Engineer: The target is an antibiotic biosynthesis monooxygenase from an Alphaproteobacteria bacterium.
Target sequence: MPKIIEKGTPMSQVMIVVEFETKPEHRSQFIDLMREHAERSRRDDGCLQFDLMLPKDDDKHVFLVEKWRDQEALEAHAKGPMPGNTYKDWIVGRKVARGAPAD
Starting nanobody, numbered sequentially like the target: QVQLAETGGGLVQPGGARTLSCAASESVSSMVSMGWYRQAPGKPRELVAEIRRGGALFYGDSLKGRFTISRDNAANTVNLQMNNLAPEDTALYYCNALASRGSWEYFYWGQGTQVTVSS

Co-folded model of the target and the binder:
């Protein structure tokens, strides 16, 4: 009986929340870009969650909520540039929280 | 507030070389990333090169191989060496920095330096 070699080592999931502060005149452009980015990113190997979240009572911020199978999958995804490269003109800044799922 | 000052632009002949330098008001080694972007008239700003705090390098798709980004901690600059310049490299070249402020990271741009490659 063959061993379960294909599983390899247990994988530690990585969760990421990114909060962007958008410039008011570029908010819709940024949202469109991030929607495209999320759609593409969900197809990357090891992407378990990649959601664009729009705050209900806030028109300044946009969130990405991400979960990755392991650090290697996240690093492979992160090596590509952001689509468009123009998004830096559309935002004031960002806040990034990184961690592991509690469960 | 991070201030960025680009130098090294000017007129250059095709096939020539030029080094752009970006001086920062804060330590370049403390930035999350720094990079060079360019904008030709009527076109969007595009990535030329980026260096991240850990040393990782990224280049624009059409520019890799002719341009080299480096960080000089002693001079507190980030430099772009451009070789074999062609008229299509004519653009306003901008320095960009991503700086950490507590939980937030903010983007800062320089005013740009013009590189003109005349045939």
């Amino acid at each position: 009986m063959p061993k379960i070699i294909e599983k390899g080592t247990p994988m530690s999931q990585v969760m990421i929340v990114v909060e962007f502060e958008t410039k008011p005149e570029h908010r819709s452009q940024f949202i469109d870009l991030m929607r495209e980015h999320a759609e593409r990113s969900r197809r990357d190997d090891g992407c378990l969650q990649f959601d664009l979240m729009l705050p209900k009572d806030d028109d300044k911020h946009v969130f990405l909520v991400e979960k990755w199978r392991d650090q290697e999958a996240l690093e492979a995804h992160a090596k590509g540039p952001m689509p468009g490269n123009t998004y830096k003109d559309w935002i004031v800044g960002r806040k990034v929280a990184r961690g592991a799922p509690a469960d | 507030q991070v201030q960025l000052a680009e130098t090294g632009g000017g007129l250059v002949q095709p096939g020539g070389a030029r080094t752009l330098s970006c001086a920062a008001s804060e330590s370049v080694s403390s930035m999350v990333s720094m990079g060079w972007y360019r904008q030709a008239p009527g076109k969007p700003r595009e990535l030329v090169a980026e260096i991240r705090r850990g040393g990782a390098l990224f280049y624009g798709d059409s520019l890799k191989g002719r341009f080299t980004i480096s960080r000089d901690n002693a001079a507190n600059t980030v430099n772009l060496q451009m070789n074999n310049l062609a008229p299509e490299d004519t653009a306003l070249y901008y320095c960009n920095a991503l700086a950490s402020r507590g939980s937030w990271e903010y983007f800062y741009w320089g005013q740009g330096t013009q590189v003109t490659v005349s045939s």
Structures and changes in binding alike are computed by a structure-prediction model, and none is measured in the lab.

Engineer: The first edit is tryptophan 104 to tyrosine, in the binder's third binding loop, CDR3. Trp104 packs against the target's Glu19, Glu21, Gly93, Arg94 and Lys95. Is it correct to say that this mutant outperforms the starting design?

Analyst: Incorrect; it is predicted to underperform, so the starting design remains the incumbent. The model finds no reliable placement for Tyr104, so its contacts can't be read. A likely reason is size: tyrosine is aromatic too, but offers less surface than tryptophan.

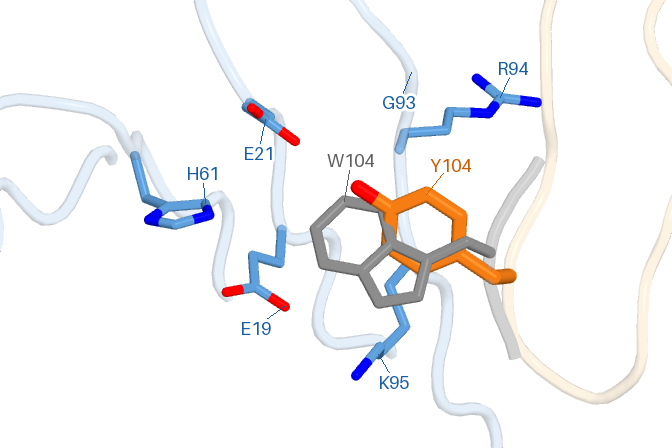
Tryptophan 104 to tyrosine, with the old side chain in gray, the new one in orange and target residues, including Glu21, Arg94 and Lys95, in blue. The close-ups each come from a single predicted structure, whose polar contacts are dashed; the discussion ignores those that don't recur across predictions.

Engineer: Same position, now tryptophan 104 to glutamine, giving up the same broad packing. Is an increase in affinity expected?

Analyst: No; a decrease is predicted, and the incumbent stays. Again the model can't place the new side chain with confidence. Glutamine is smaller, polar and not aromatic, so it probably can't replace tryptophan's broad surface.

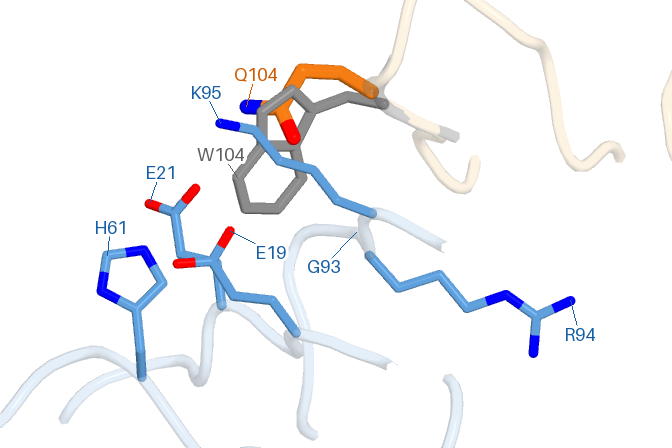
Tryptophan 104 to glutamine, near the target's Glu19, Glu21, Gly93, Arg94 and Lys95.

Engineer: Next, four edits together: phenylalanine 58 to tyrosine in CDR2, and serine 103 to tyrosine, glutamate 105 to glutamine and phenylalanine 107 to aspartate in CDR3. Phe58 packs on Lys79 and Ser103 on Lys95. Glu105 has a salt bridge and a backbone-to-backbone hydrogen bond with Arg94, and Phe107 packs on Lys88 and Ile91. Does this help or hurt binding?

Analyst: It hurts, by a large predicted margin, and none of the four is kept. No dependable pose emerges for any of the new residues. Aspartate is a poor match for a spot beside Ile91, which may contribute, but the four can't be separated here.

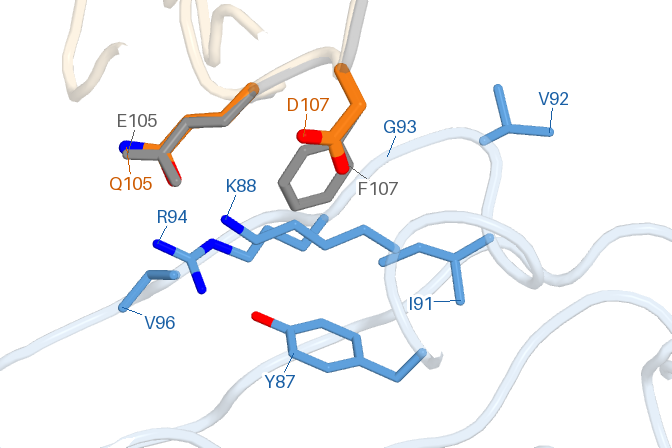
Glutamate 105 to glutamine and phenylalanine 107 to aspartate, laid onto the earlier design's pose near the target's Lys88, Ile91, Val92 and Arg94.

Engineer: Now serine 103 to glycine alone. Ser103 packs on the target's Lys95. Does the edit strengthen, weaken or preserve binding?

Analyst: It preserves binding, by the model's estimate, and the incumbent doesn't change. Gly103 only grazes Arg94 and Lys95. Serine's side chain is small to begin with, so there is probably little to lose.

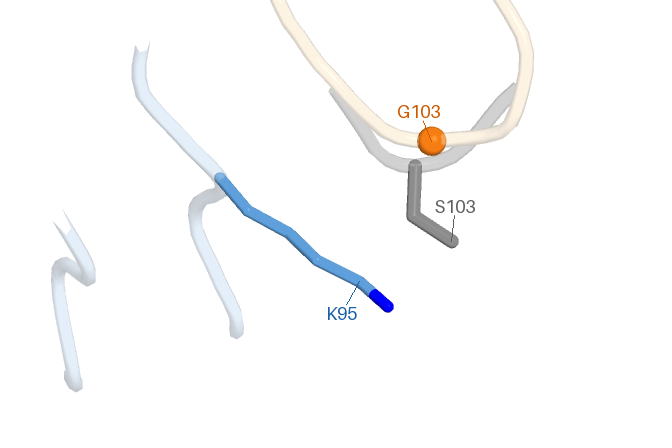
Serine 103 to glycine, beside the target's Lys95.

Engineer: Alanine 99 to lysine, also in CDR3. Ala99 has no steady contact with the target. Does the edit favour binding or disfavour it?

Analyst: Neither, on the prediction, and the incumbent stays. Lys99 finds no lasting contact either, which fits a position that doesn't take part in the interface.

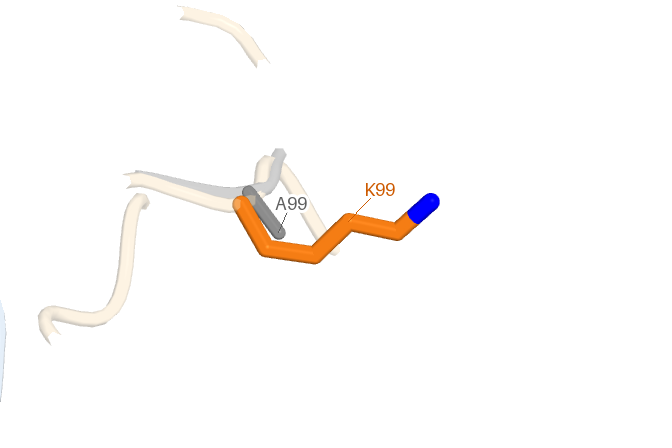
Alanine 99 to lysine, with no target residue close enough to be drawn.

Engineer: Phenylalanine 58 to histidine, in CDR2. Phe58 packs on the target's Lys79. Does this mutant outperform the incumbent?

Analyst: That would be incorrect; the two are predicted to be on par, and the incumbent is unchanged. His58 makes no stable contact, so the packing on Lys79 disappears at no visible cost. That contact probably contributes little.

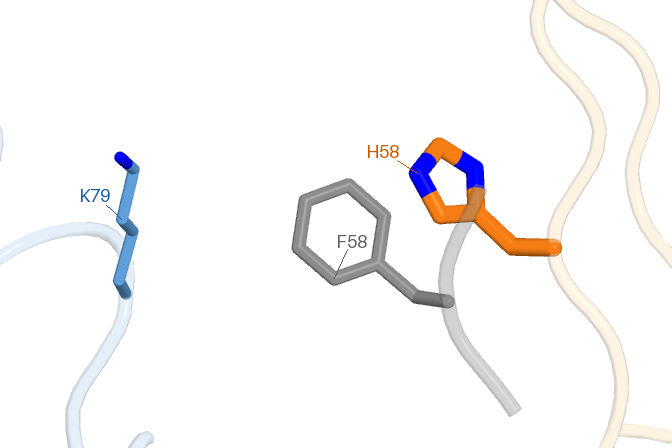
Phenylalanine 58 to histidine, near the target's Lys79.

Engineer: Phenylalanine 107 to isoleucine, in CDR3. Phe107 packs on the target's Lys88 and Ile91. Is affinity expected to increase?

Analyst: Yes, a large increase is predicted, and this mutant becomes the incumbent. Ile107 packs on the same two residues, and the binder's Asn96 gains a hydrogen bond to Lys88. Isoleucine is greasy and suits Ile91, but so is phenylalanine, so the contacts don't fully explain so large a gain.

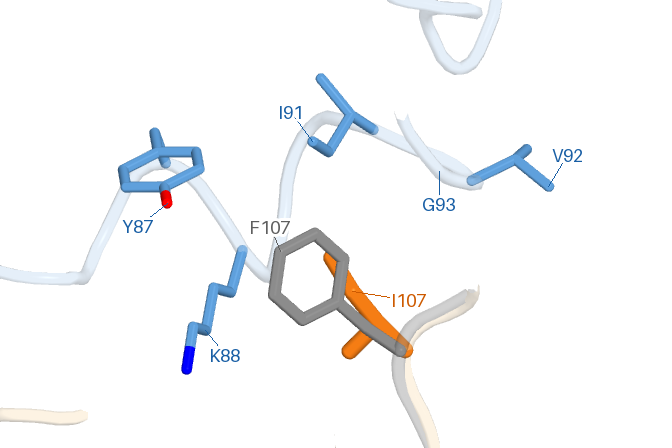
Phenylalanine 107 to isoleucine, near the target's Lys88, Ile91 and Val92.

Engineer: With Ile107 in place, tryptophan 104 to phenylalanine. Trp104 still packs on Glu19, Glu21, Gly93, Arg94 and Lys95. Does that help or hurt?

Analyst: It hurts, according to the prediction, and Trp104 stays. Phe104 keeps its packing on Gly93, Arg94 and Lys95 but loses Glu19 and Glu21. The smaller ring probably covers less of the target.

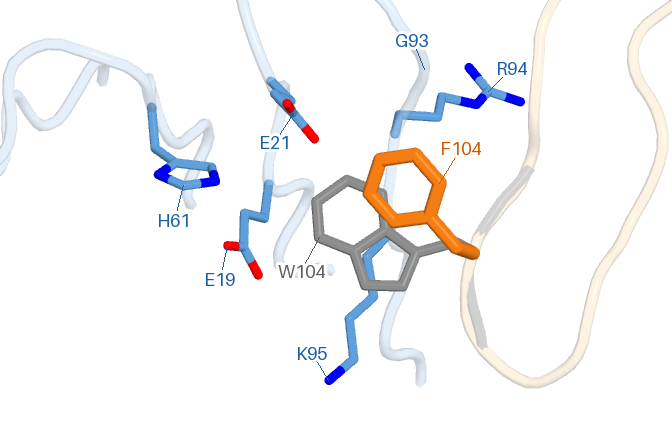
Tryptophan 104 to phenylalanine, near the target's Glu19, Glu21, Gly93, Arg94 and Lys95.

Engineer: Another group of four: glutamate 50 to leucine, arginine 52 to phenylalanine and phenylalanine 58 to tryptophan in CDR2, with tryptophan 104 to tyrosine in CDR3. Glu50 has a salt bridge with Lys88, Arg52 and Phe58 each make slight contact with Ala78, and Trp104 has its usual broad packing. Is binding strengthened, weakened or preserved?

Analyst: Weakened, and heavily, by the model's estimate; all four are dropped. None of the new side chains gets a trustworthy position. Leucine can't form a salt bridge with Lys88, and Tyr104 is also predicted to be worse alone in the starting design, but the share of each edit is unknown.

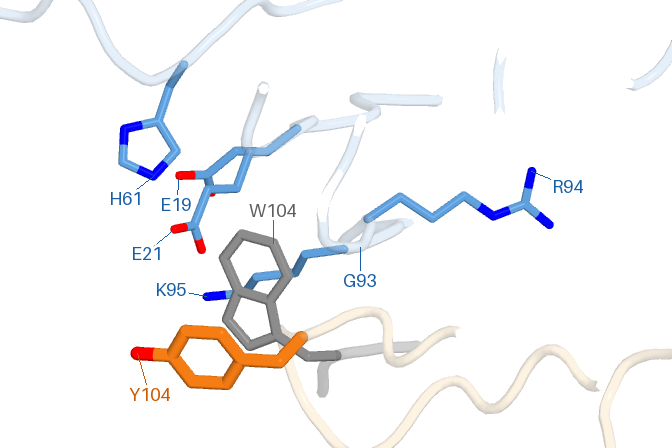
Tryptophan 104 to tyrosine, laid onto the earlier design's pose near the target's Glu21, Arg94 and Lys95.

Engineer: Four more: glycine 54 to leucine and phenylalanine 58 to tyrosine in CDR2, serine 103 to arginine and isoleucine 107 to aspartate in CDR3. Gly54 has no steady contact, Phe58 barely meets Ala78, Ser103 packs on Lys95, and Ile107 packs on Lys88 and Ile91. Does the set favour binding?

Analyst: It disfavours it, strongly, in the prediction, and the incumbent survives. The new contacts can't be resolved. Placing Arg103 by Lys95 sets like charges together, and Asp107 gives up greasy packing; either could matter, but neither is isolated.

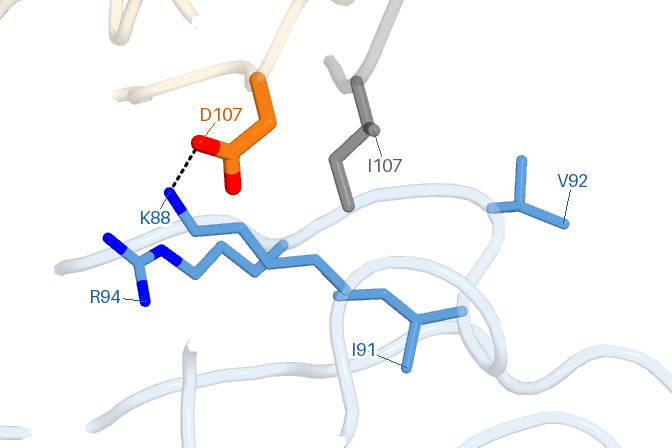
Isoleucine 107 to aspartate, near the target's Lys88, Ile91, Val92 and Arg94.

Engineer: Serine 103 to asparagine alone, where Ser103 packs on Lys95. Is it correct that this mutant beats the incumbent?

Analyst: Incorrect; it is predicted to underperform, and Ser103 stays. Asn103 still packs on Lys95, so the listed contacts don't explain the loss.

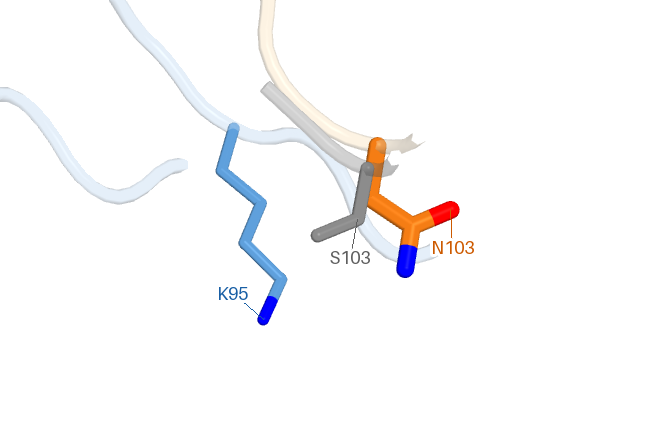
Serine 103 to asparagine, beside the target's Lys95.

Engineer: Serine 33 to aspartate, in CDR1. Ser33 only brushes the target's Lys88. Is an increase expected?

Analyst: Yes, a clear increase is predicted, and the incumbent now carries Asp33 as well as Ile107. Asp33 forms a salt bridge with Lys88. A negative side chain facing a positive one is the likely reason.

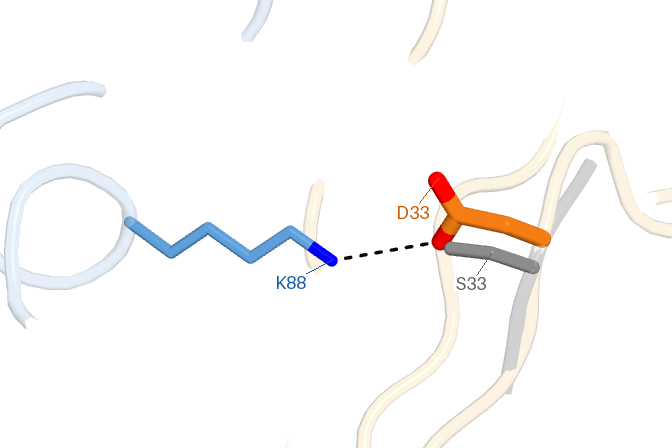
Serine 33 to aspartate, beside the target's Lys88.

Engineer: Tryptophan 104 to phenylalanine again, now alongside Asp33. Trp104 has the same five packing partners as before. Help or hurt?

Analyst: It hurts, by the prediction, as it does without Asp33, and the incumbent keeps Trp104. Phe104 again packs on Gly93, Arg94 and Lys95 but not on Glu19 or Glu21. Glu105 gains packing on Arg94, which evidently doesn't make up for the smaller ring.

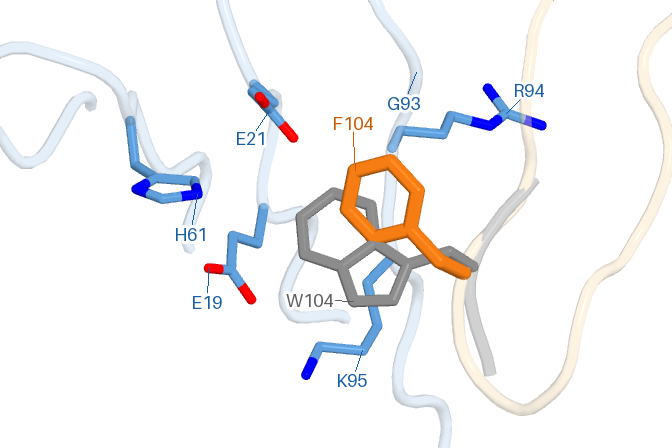
Tryptophan 104 to phenylalanine, near the target's Glu19, Glu21, Gly93, Arg94 and Lys95.

Engineer: Four together: phenylalanine 58 to leucine in CDR2, and glutamate 105 to leucine, tyrosine 106 to glutamine and isoleucine 107 to methionine in CDR3. Phe58 packs on Lys79 and Tyr106 on Val92. Glu105 has its salt bridge and backbone-to-backbone hydrogen bond with Arg94. Ile107 packs on Lys88 and Ile91 and has a backbone-to-backbone hydrogen bond with Val92. Stronger, weaker or the same?

Analyst: Weaker, by the model's estimate, so none is adopted. Leu58 only skims Asn85. Leu105 keeps the backbone bond and packs on Arg94, Gln106 hydrogen-bonds to Val92's backbone, and Met107 keeps all of Ile107's contacts. Tyr37 also gains a hydrogen bond to Asn85's backbone. Losing the charge pairing with Arg94 is a plausible cost, though the edits aren't separated.

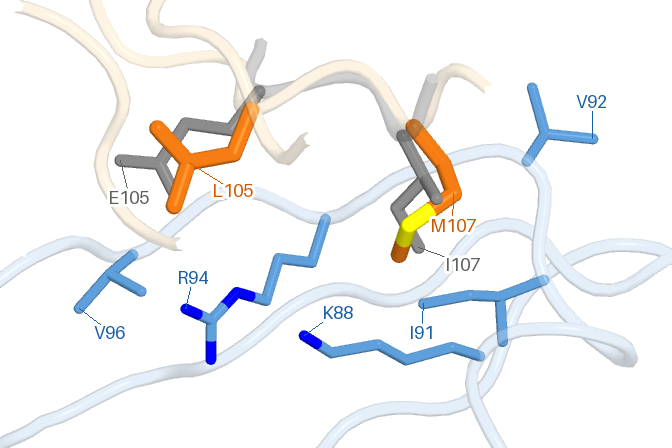
Isoleucine 107 to methionine and glutamate 105 to leucine, near the target's Lys88, Ile91, Val92 and Arg94.

Engineer: Four CDR3 edits: serine 100 to proline, tryptophan 104 to phenylalanine, glutamate 105 to glutamine and tyrosine 106 to lysine. Ser100 has no steady contact; the other three touch the target as just described. Does the combination favour binding?

Analyst: It favours it, on the prediction, and all four join Asp33 and Ile107 in the incumbent. Phe104 now packs on Glu21, Val92, Gly93, Arg94 and Lys95. Gln105 keeps the backbone bond, and its side chain hydrogen-bonds to Arg94 and packs on it. Pro100 touches nothing steadily and Lys106 barely reaches Val92 and Gly93. Elsewhere, Arg52 gains a hydrogen bond to Ala78's backbone, while Ser103 loses its packing on Lys95. Phe104 alone is predicted to be worse, so the gain seems to depend on its companions, but which of them is unresolved.

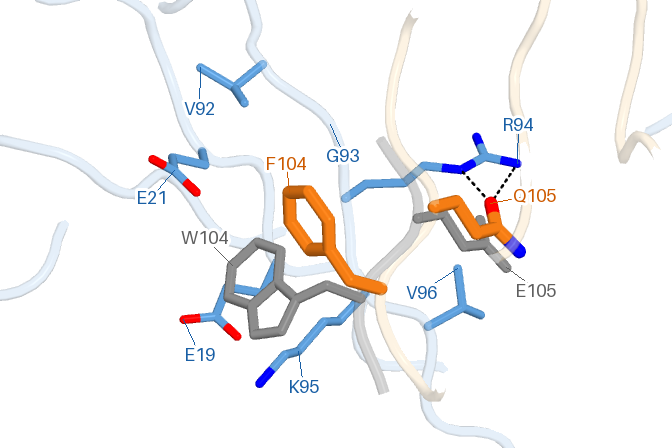
Tryptophan 104 to phenylalanine and glutamate 105 to glutamine, near the target's Glu21, Val92, Gly93, Arg94 and Lys95.

Engineer: From there, glutamine 105 to tyrosine, with Gln105 making the contacts you just gave. Does this mutant outperform the incumbent?

Analyst: Incorrect; it is predicted to fall far short, and Gln105 stays. Tyr105 keeps the backbone bond and packs on Arg94 and Val96, but the side-chain hydrogen bond to Arg94 is gone. That lost polar contact is a likely reason.

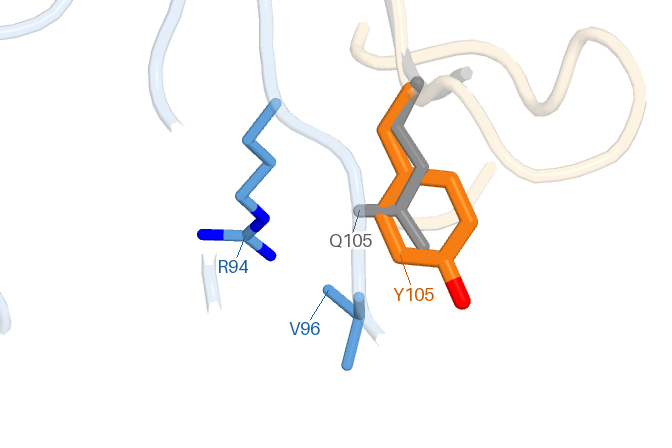
Glutamine 105 to tyrosine, near the target's Arg94 and Val96.

Engineer: Which design finishes best?

Analyst: The one with Asp33, Pro100, Phe104, Gln105, Lys106 and Ile107, predicted to bind far better than the start.
Final sequence: QVQLAETGGGLVQPGGARTLSCAASESVSSMVDMGWYRQAPGKPRELVAEIRRGGALFYGDSLKGRFTISRDNAANTVNLQMNNLAPEDTALYYCNALAPRGSFQKIYWGQGTQVTVSS

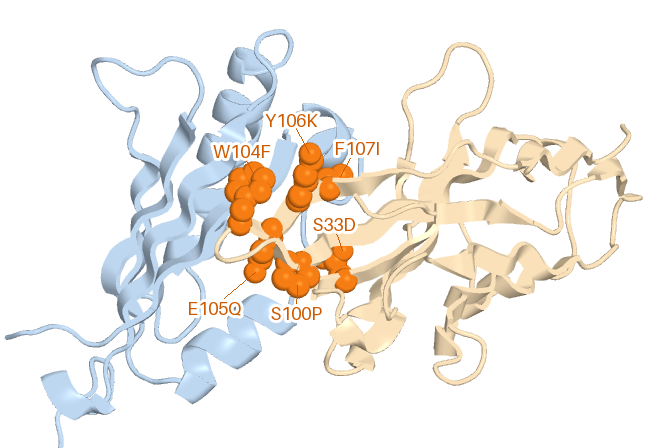
The whole final complex, with the target in pale blue, the binder in pale orange and the side chains that differ from the start as orange spheres.

Engineer: So what does this target want from a binder?

Analyst: The predictions favor acids around Lys88: Asp33 and Glu50 both form salt bridges with it, and Asn96 adds a hydrogen bond. Arg45 likewise pairs with the target's Asp89. Position 107 wants a greasy side chain, with isoleucine clearly preferred to phenylalanine; aspartate appears there only in groups that do far worse, and methionine only in a group that does worse.

Position 104 wants a broad aromatic. Trimming tryptophan by itself is unfavourable each time, and phenylalanine succeeds only with its three companion edits. Position 105 wants a side chain that can bond to Arg94: glutamate and glutamine both serve in leading designs, while tyrosine costs a great deal.

Positions 58 and 99 matter less, since histidine at 58 and lysine at 99 change little. Position 103 accepts glycine but not asparagine, for no clear reason. Above all, avoid giving up the charged and polar partners of Lys88 and Arg94, or putting a charge where 107 meets Ile91.